The target is glutamate decarboxylase from Sulfobacillus, possibly just one domain of it: MWTVVYIAPTKAIAERVQALLEQESFLVTLKIVELDENDRGTIEVQVPEGEAEEATELIAEHLGRLR

The starting binder is an antibody Fv: VH: QVQLQQSGAELVRPGTSVKMSCKAAGYNFTSHIMGWIKQRPGHGLEWIGDIALILELINYNEKFKVKATLTADTSSVTAYMQLSSLTSEDSAIYYCTRTKKFALDYWGQGTLVTVSA VL: DIVMTQSPSSLAMSVGQKVTLSCKSSQSLFDSRYGKNLLAWYQQKPGQSPKMLVYFASTRHSGVPDRFIGSGSGTDFTLTISSVQAEDLADYFCQQDYELPLTFGAGTKLELK

Backbone model:
């Protein structure tokens, strides 16, 4: 049902990716796998399976600009 | 429906600056990448740079990083490009573009800049 | 920078003929993470802004007639117009977004006899 489309290294990055997807009308859930006291760790960004391909492409397009 | 409306033509003198605008409508401005393209007759299309608004990231083509300054104002839903120290080589049509799926799916109508002594 | 080479630079065709335009990149445009070639085609009619025809090498943009067919992969790409119409008089450009800076081919000018 829910599929991981991105694994964020900080809570701040996860929330930016969530905002990007929600602005495009995706349903988004953040699953915190691990966080330290500075909000660094592993945060899964999840969407419904039927939306996963389009969400992944949107994320990848933006992350390609971080090069 | 997606629309990119650019500011009008500019006739300017060498050594000055010009700032043009691109007003967006019909989509979520902050969730997309806004780019700028230069076109001169005989010189094809050149990518100047773009803004990935949600990431607060601006990328420039190295050829243009001293020439061009890209900004955006989310409250007015408008992207801007300023060109500095104008020369005749800067006379061109400049387009704003939206990136989606690694392509430029919408283009503004273009802003003609003419640099004349 | 990725160099995009288009051929021919121009050609003249009659209505109803098949046209094949070539675009070659100096390196592969295939992104294995997403299974896509990051190559787009644009049409620019005289006095107008470019319009996207094809993205991901072979996916037509919404509203683009079926006669426009993108194909190819890796470094070799083709735009085919299966039966040229009068309104297809334009310049055609390919473009990559595999890496920054984004780069375009020099274009192919399609003229009608």

The site spans two helical stretches of the target, Ile13 to Glu24 and Glu53 to His62, along with Tyr6 on a strand and the loop from Leu63 to Arg67. Numbering is sequential along each chain. Binder residues are marked VH or VL, and unmarked residues are the target's.

Every structure and binding outcome here comes from prediction, not experiment. Each step is compared with the baseline, the best design so far.

## Step 1: VH S31N

VH Ser31, in CDR-H1, packs against Gln23 and Glu24 and hydrogen bonds to both and to His62. How would you characterise the impact of S31N on the bound state?

It is predicted to be strongly destabilised, and no reliable pose emerges. The larger amide may not fit serine's hydrogen-bond network in this arrangement.

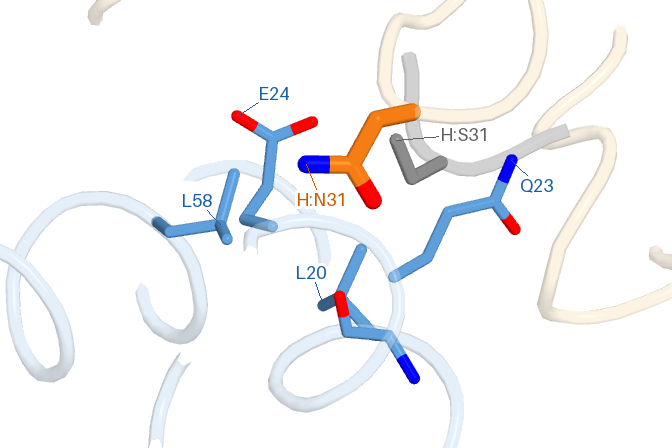
VH S31N near Leu20, Gln23 and Glu24, with the old side chain gray, the new one orange and target residues blue. Here and below, any dashes link polar atoms that lie close in one sampled model; some don't hold up in repeat predictions, and the text doesn't count them.

## Step 2: VH F102N

VH Phe102, in CDR-H3, rests on Ala60 and Glu61, and its backbone hydrogen bonds to Glu61. In the model, does F102N tighten or loosen the complex?

It loosens the modelled complex and leaves the pose uncertain. Asparagine probably cannot replace the ring's packing against the helix.

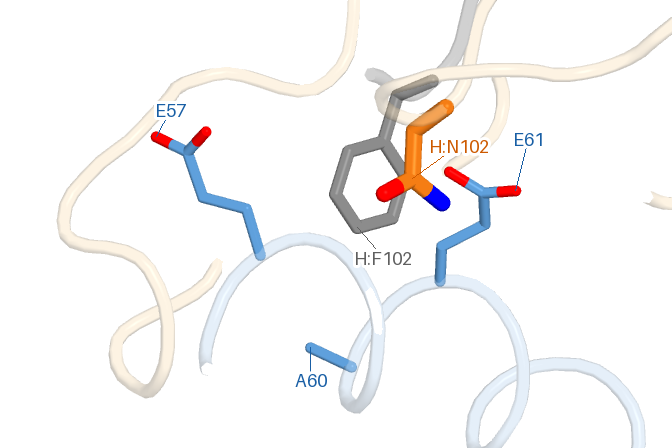
VH F102N beside Glu57, Ala60 and Glu61.

## Step 3: VH L55F, VH F102N and VL Y34S

VH Leu55, in CDR-H2, contacts His62 and Leu66. VH Phe102 lies on Ala60 and Glu61, and VL Tyr34, in CDR-L1, on Thr56 and Ala60. Is this variant worth pursuing for binding?

Yes, it is predicted to bind better and becomes the baseline. VH Phe55 keeps both contacts and adds Arg16 and Val17, while VH Asn102 and VL Ser34 only graze the target. Nearby, VH His32 gains a hydrogen bond to Glu61. Since F102N alone hurts, one or both companions presumably compensate. The new ring bridging the helices is plausible as a cause, but is not tested alone.

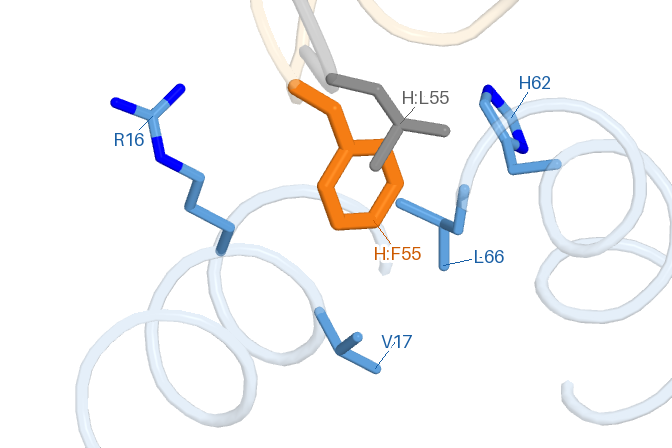
VH L55F among Arg16, Val17, His62 and Leu66.

## Step 4: VH S31T, VH I54L and VL L100V

VH Ser31 hydrogen bonds to Gln23, Glu24 and His62. VH Ile54 packs on Leu20, with a backbone hydrogen bond to Arg16, and VL Leu100 leans on Arg65. How do these substitutions affect the bound state?

The prediction is severe destabilisation, with no dependable pose. All three are conservative, but each alters branching at a contact, and any could be responsible.

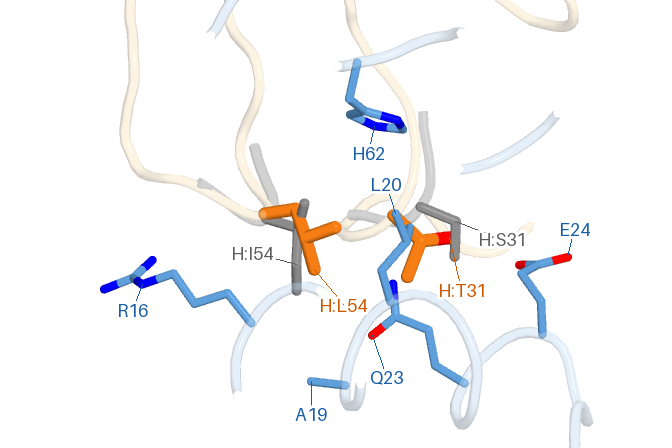
VH S31T and I54L overlaid on the baseline pose, near Arg16, Leu20, Gln23 and Glu24.

## Step 5: VH S31N

In the current baseline, VH Ser31 bonds to Gln23 and Glu24 through its side chain and to His62 through its backbone. Does S31N tighten or loosen this modelled complex?

It loosens it greatly, and the model cannot settle on a placement. The small hydroxyl still seems better suited to this pose.

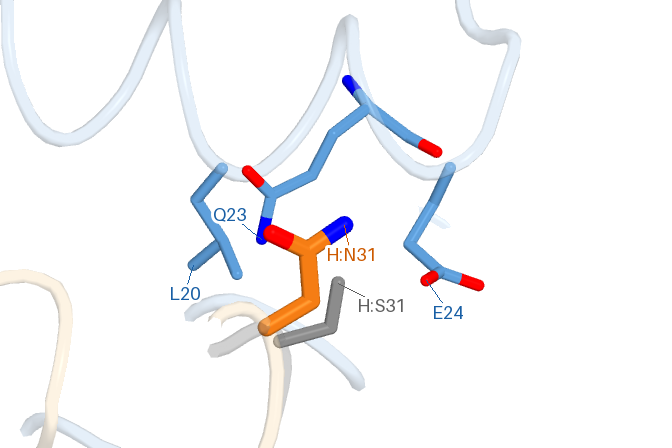
VH S31N overlaid on the baseline pose, beside Leu20, Gln23 and Glu24.

## Step 6: VH I54V

VH Ile54 sits against Leu20, its backbone bonded to Arg16. Is the I54V variant worth pursuing?

No, predicted binding is far worse, and the pose is unreliable. Losing one carbon may weaken the packing on Leu20 in this arrangement.

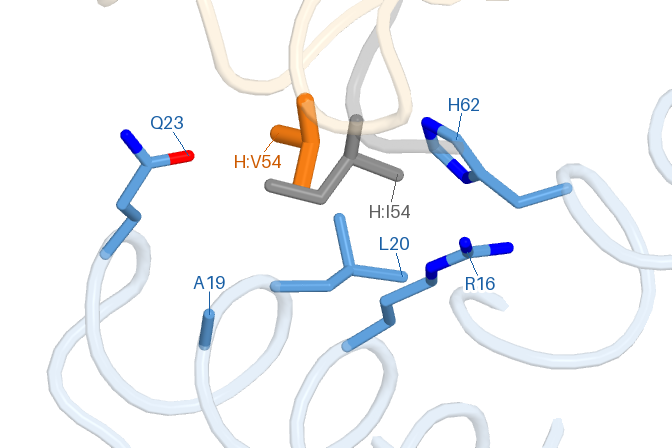
VH I54V near Arg16, Ala19 and Leu20.

## Step 7: VH H32Y

VH His32, in CDR-H1, hydrogen bonds to Glu61. What is the impact of H32Y on the bound state?

It is destabilised in the prediction. VH Tyr32 turns to Glu24 instead, packing and hydrogen bonding there, while VH Glu56 loses its salt bridge to Arg16. The new contacts apparently do not repay those losses.

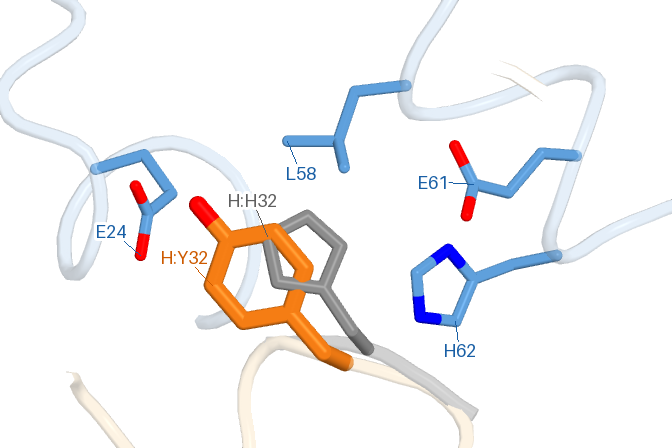
VH H32Y with Glu24, Glu61 and His62.

## Step 8: VH I33F, VH I54V and VH N102Y

VH Ile33 packs on His62 and Arg65, VH Ile54 contacts Leu20 and Arg16, and VH Asn102 brushes Ala60 and Glu61. In the model, do these substitutions tighten or loosen the complex?

They loosen the modelled complex sharply, leaving no trustworthy pose. I54V is already harmful alone on this baseline, so little can be inferred about the two added rings.

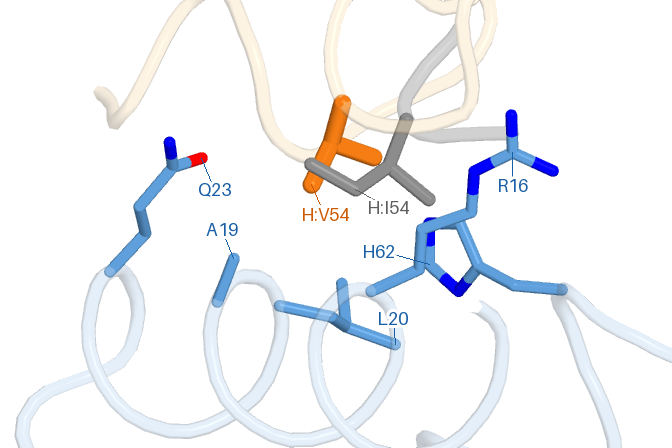
VH I54V, one of the substitutions, near Arg16, Ala19 and Leu20.

## Step 9: VH I33Q

VH Ile33 lies against His62 and Arg65. Is the I33Q variant worth pursuing for binding?

No, it is expected to bind far worse, and no convincing pose appears. Although both partners are polar, histidine's ring and arginine's carbon chain offer packing surfaces that probably suit isoleucine better than a flexible amide.

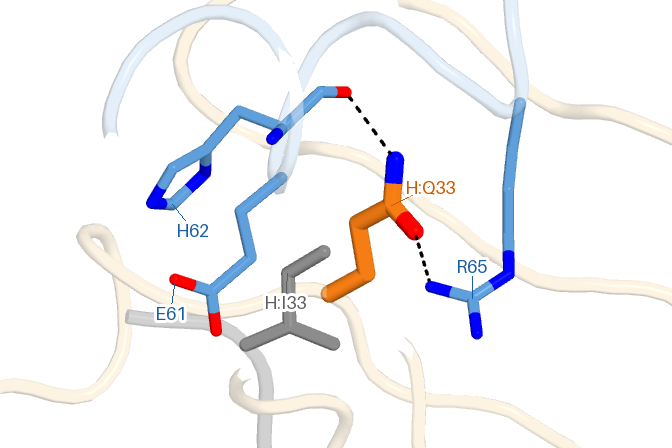
VH I33Q beside Glu61, His62 and Arg65.

## Step 10: VH D50Q, VH I54Q and VL K36P

VH Asp50 forms a salt bridge with Arg65, and VL Lys36 forms one with Glu57. VH Ile54 contacts Leu20 and Arg16. How would you characterise the impact on the bound state?

It is predicted to be heavily destabilised, with no clear pose. Two charge pairs disappear and a hydrophobic contact turns polar, so the cost cannot be assigned to one substitution.

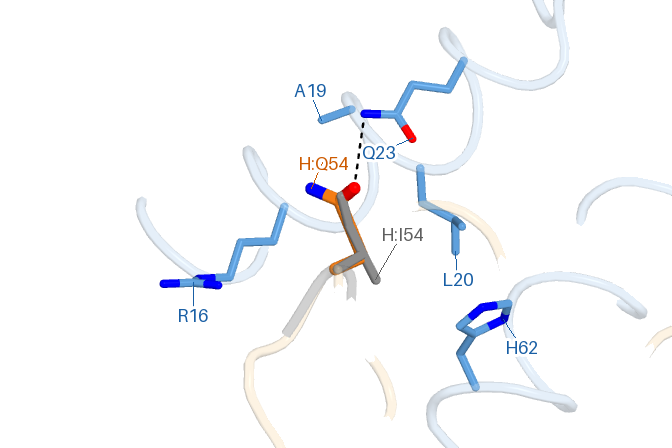
VH I54Q near Arg16, Ala19 and Leu20.

## Step 11: VH S31N, VH I54V and VL E99Y

VH Ser31 bonds to Gln23, Glu24 and His62, and VH Ile54 contacts Leu20 and Arg16. VL Glu99, in CDR-L3, just reaches Arg67. Does this combination tighten or loosen the modelled complex?

It tightens the modelled complex and becomes the baseline. The pose shifts: VH Asn31 packs on Leu20 and Gln23 and hydrogen bonds to Gln23 and the Ala19 backbone. VH Val54 keeps the backbone bond and packs on Arg16, Val17 and Leu20, while VL Tyr99 rests on Arg67. VH Asn28 and VH Thr30 lose their hydrogen bonds to the first helix.

Both VH substitutions hurt singly, so their value appears to depend on the new pose. Aromatic rings pair well with arginine, but the tyrosine's own contribution is not isolated.

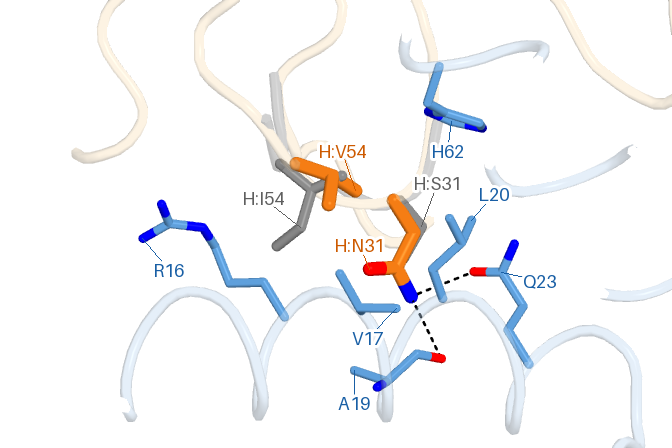
VH S31N and I54V, with the old binder laid onto the new pose, near Arg16, Val17, Ala19, Leu20 and Gln23.

## Step 12: VH N59G, VL L38A and VL Y98R

VH Asn59 skims Gly64, and VL Leu38 skims Glu57 and Arg67. VL Tyr98 packs on Arg67 and hydrogen bonds to it through its backbone. Is this variant worth pursuing?

No, computed binding is much worse. VH Gly59 hardly reaches Arg65, and neither VL Ala38 nor VL Arg98 holds a stable contact. Replacing a ring with a positive charge next to Arg67 is a likely cause, though the other substitutions may contribute.

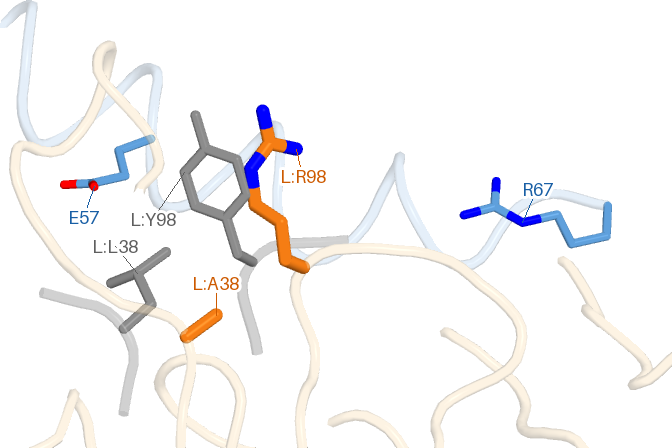
VL Y98R and L38A with Glu57 and Arg67.

## Step 13: VH N31T

VH Asn31 packs on Leu20 and Gln23, with hydrogen bonds to Gln23 and the Ala19 backbone. How does N31T affect the bound state?

It is strongly destabilised in the model, which finds no secure pose. Threonine is shorter and branched, and probably cannot span the amide's hydrogen-bond partners.

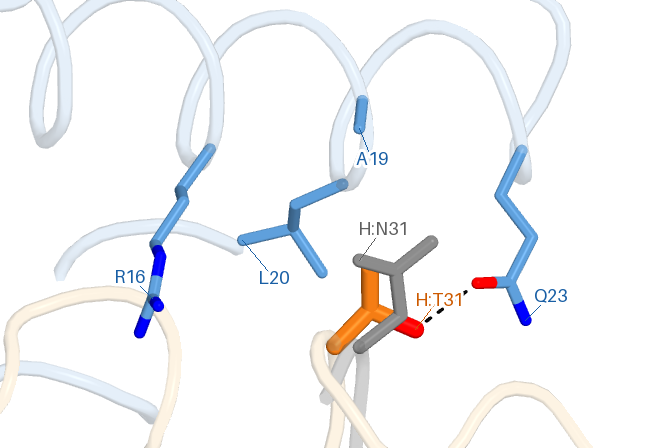
VH N31T beside Ala19, Leu20 and Gln23.

## Step 14: VH H32Y

VH His32 now hydrogen bonds to Gln23. In the model, does H32Y tighten or loosen the complex?

It tightens the modelled complex and is carried forward. VH Tyr32 keeps the hydrogen bond and also packs on Gln23. VH Asn102 gains packing on Glu61, although VH Lys100 loses a salt bridge to Glu24. In step 7, tyrosine had to change partners. Here it builds on the existing contact, which may explain the reversal.

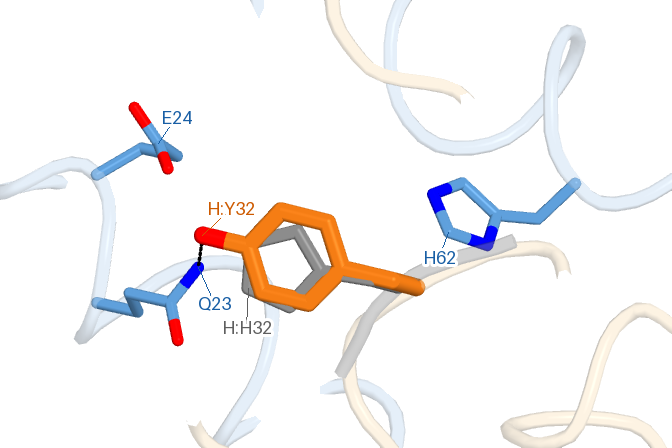
VH H32Y near Gln23, Glu24 and His62.

## Step 15: VH L53I

VH Leu53, in CDR-H2, makes only glancing contact with Arg16. Is the L53I variant worth pursuing for binding?

No, it is predicted to bind far worse. VH Ile53 touches Arg16 just as lightly, so the contacts do not explain the result.

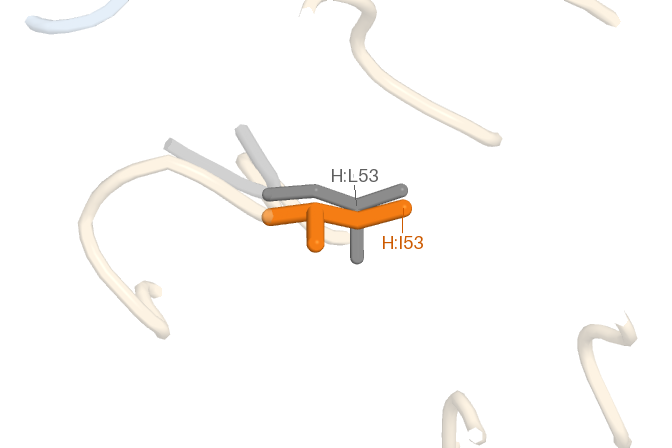
VH L53I, with no target residue close enough to be drawn.

## Step 16: VH D50I, VH V54L and VL R33Y

VH Asp50 pairs with Arg65, and VL Arg33 lies against Glu57. VH Val54 packs on Arg16, Val17 and Leu20. How would you characterise the impact on the bound state?

The model predicts a large destabilisation and gives no credible pose. Losing the salt bridge, crowding the helix and removing a positive charge near Glu57 could each play a part.

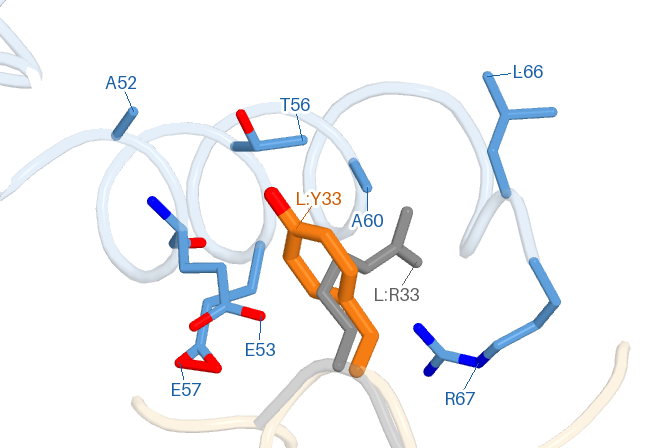
VL R33Y overlaid on the baseline pose, near Glu53, Thr56 and Glu57.

## Step 17: VH F55M

VH Phe55 nestles among Tyr6, Ile13, Val17, Ile59, His62 and Leu63. Does F55M tighten or loosen the modelled complex?

It loosens it considerably, and the predicted pose becomes unreliable. Methionine is hydrophobic too, but probably fills this pocket less well than a broad, rigid ring.

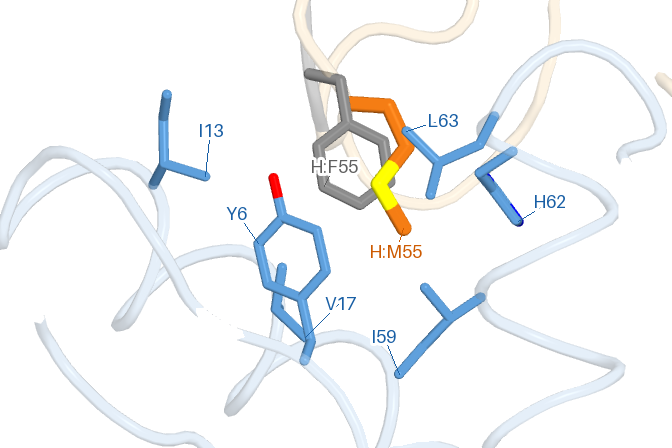
VH F55M overlaid on the baseline pose, among Tyr6, Ile13, Val17, Ile59, His62 and Leu63.

## What the target wants from a binder

The best design is the one from step 14, with a confidently modelled interface and far better predicted binding than the start. It carries VH S31N, H32Y, I54V, L55F and F102N, plus VL Y34S and E99Y.

Its sequence is: VH: QVQLQQSGAELVRPGTSVKMSCKAAGYNFTNYIMGWIKQRPGHGLEWIGDIALVFELINYNEKFKVKATLTADTSSVTAYMQLSSLTSEDSAIYYCTRTKKNALDYWGQGTLVTVSA VL: DIVMTQSPSSLAMSVGQKVTLSCKSSQSLFDSRSGKNLLAWYQQKPGQSPKMLVYFASTRHSGVPDRFIGSGSGTDFTLTISSVQAEDLADYFCQQDYYLPLTFGAGTKLELK

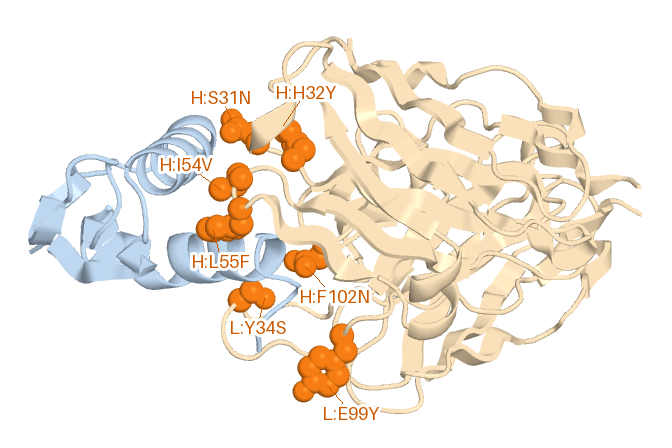
The whole final complex, with the target pale blue, the binder pale orange and side chains that differ from the start as orange spheres.

The predictions favor an aromatic ring at VH 55, filling the largely hydrophobic pocket between the helices. Beside it, they favor compact hydrophobic side chains: VH Val54 against Val17 and Leu20, and VH Ile33 against Glu61 and His62. In this pose, Gln23 is best served by residues that both pack and hydrogen bond, namely VH Asn31 and VH Tyr32.

The target's arginines meet acids or rings in the favored design. VH Glu56 pairs with Arg16, VH Asp50 and VL Asp97 pair with Arg65, and VL Tyr98 and VL Tyr99 pack on Arg67. None of these is tested alone, so their individual importance is less certain.

The predictions argue against threonine at VH 31, glutamine at VH 33, isoleucine at VH 53 and methionine at VH 55. Combinations that remove VH Asp50 or put arginine at VL 98 also fare poorly. Preferences at VH 31, 32 and 54 appear to depend on the pose, so judge a substitution there together with its neighbours.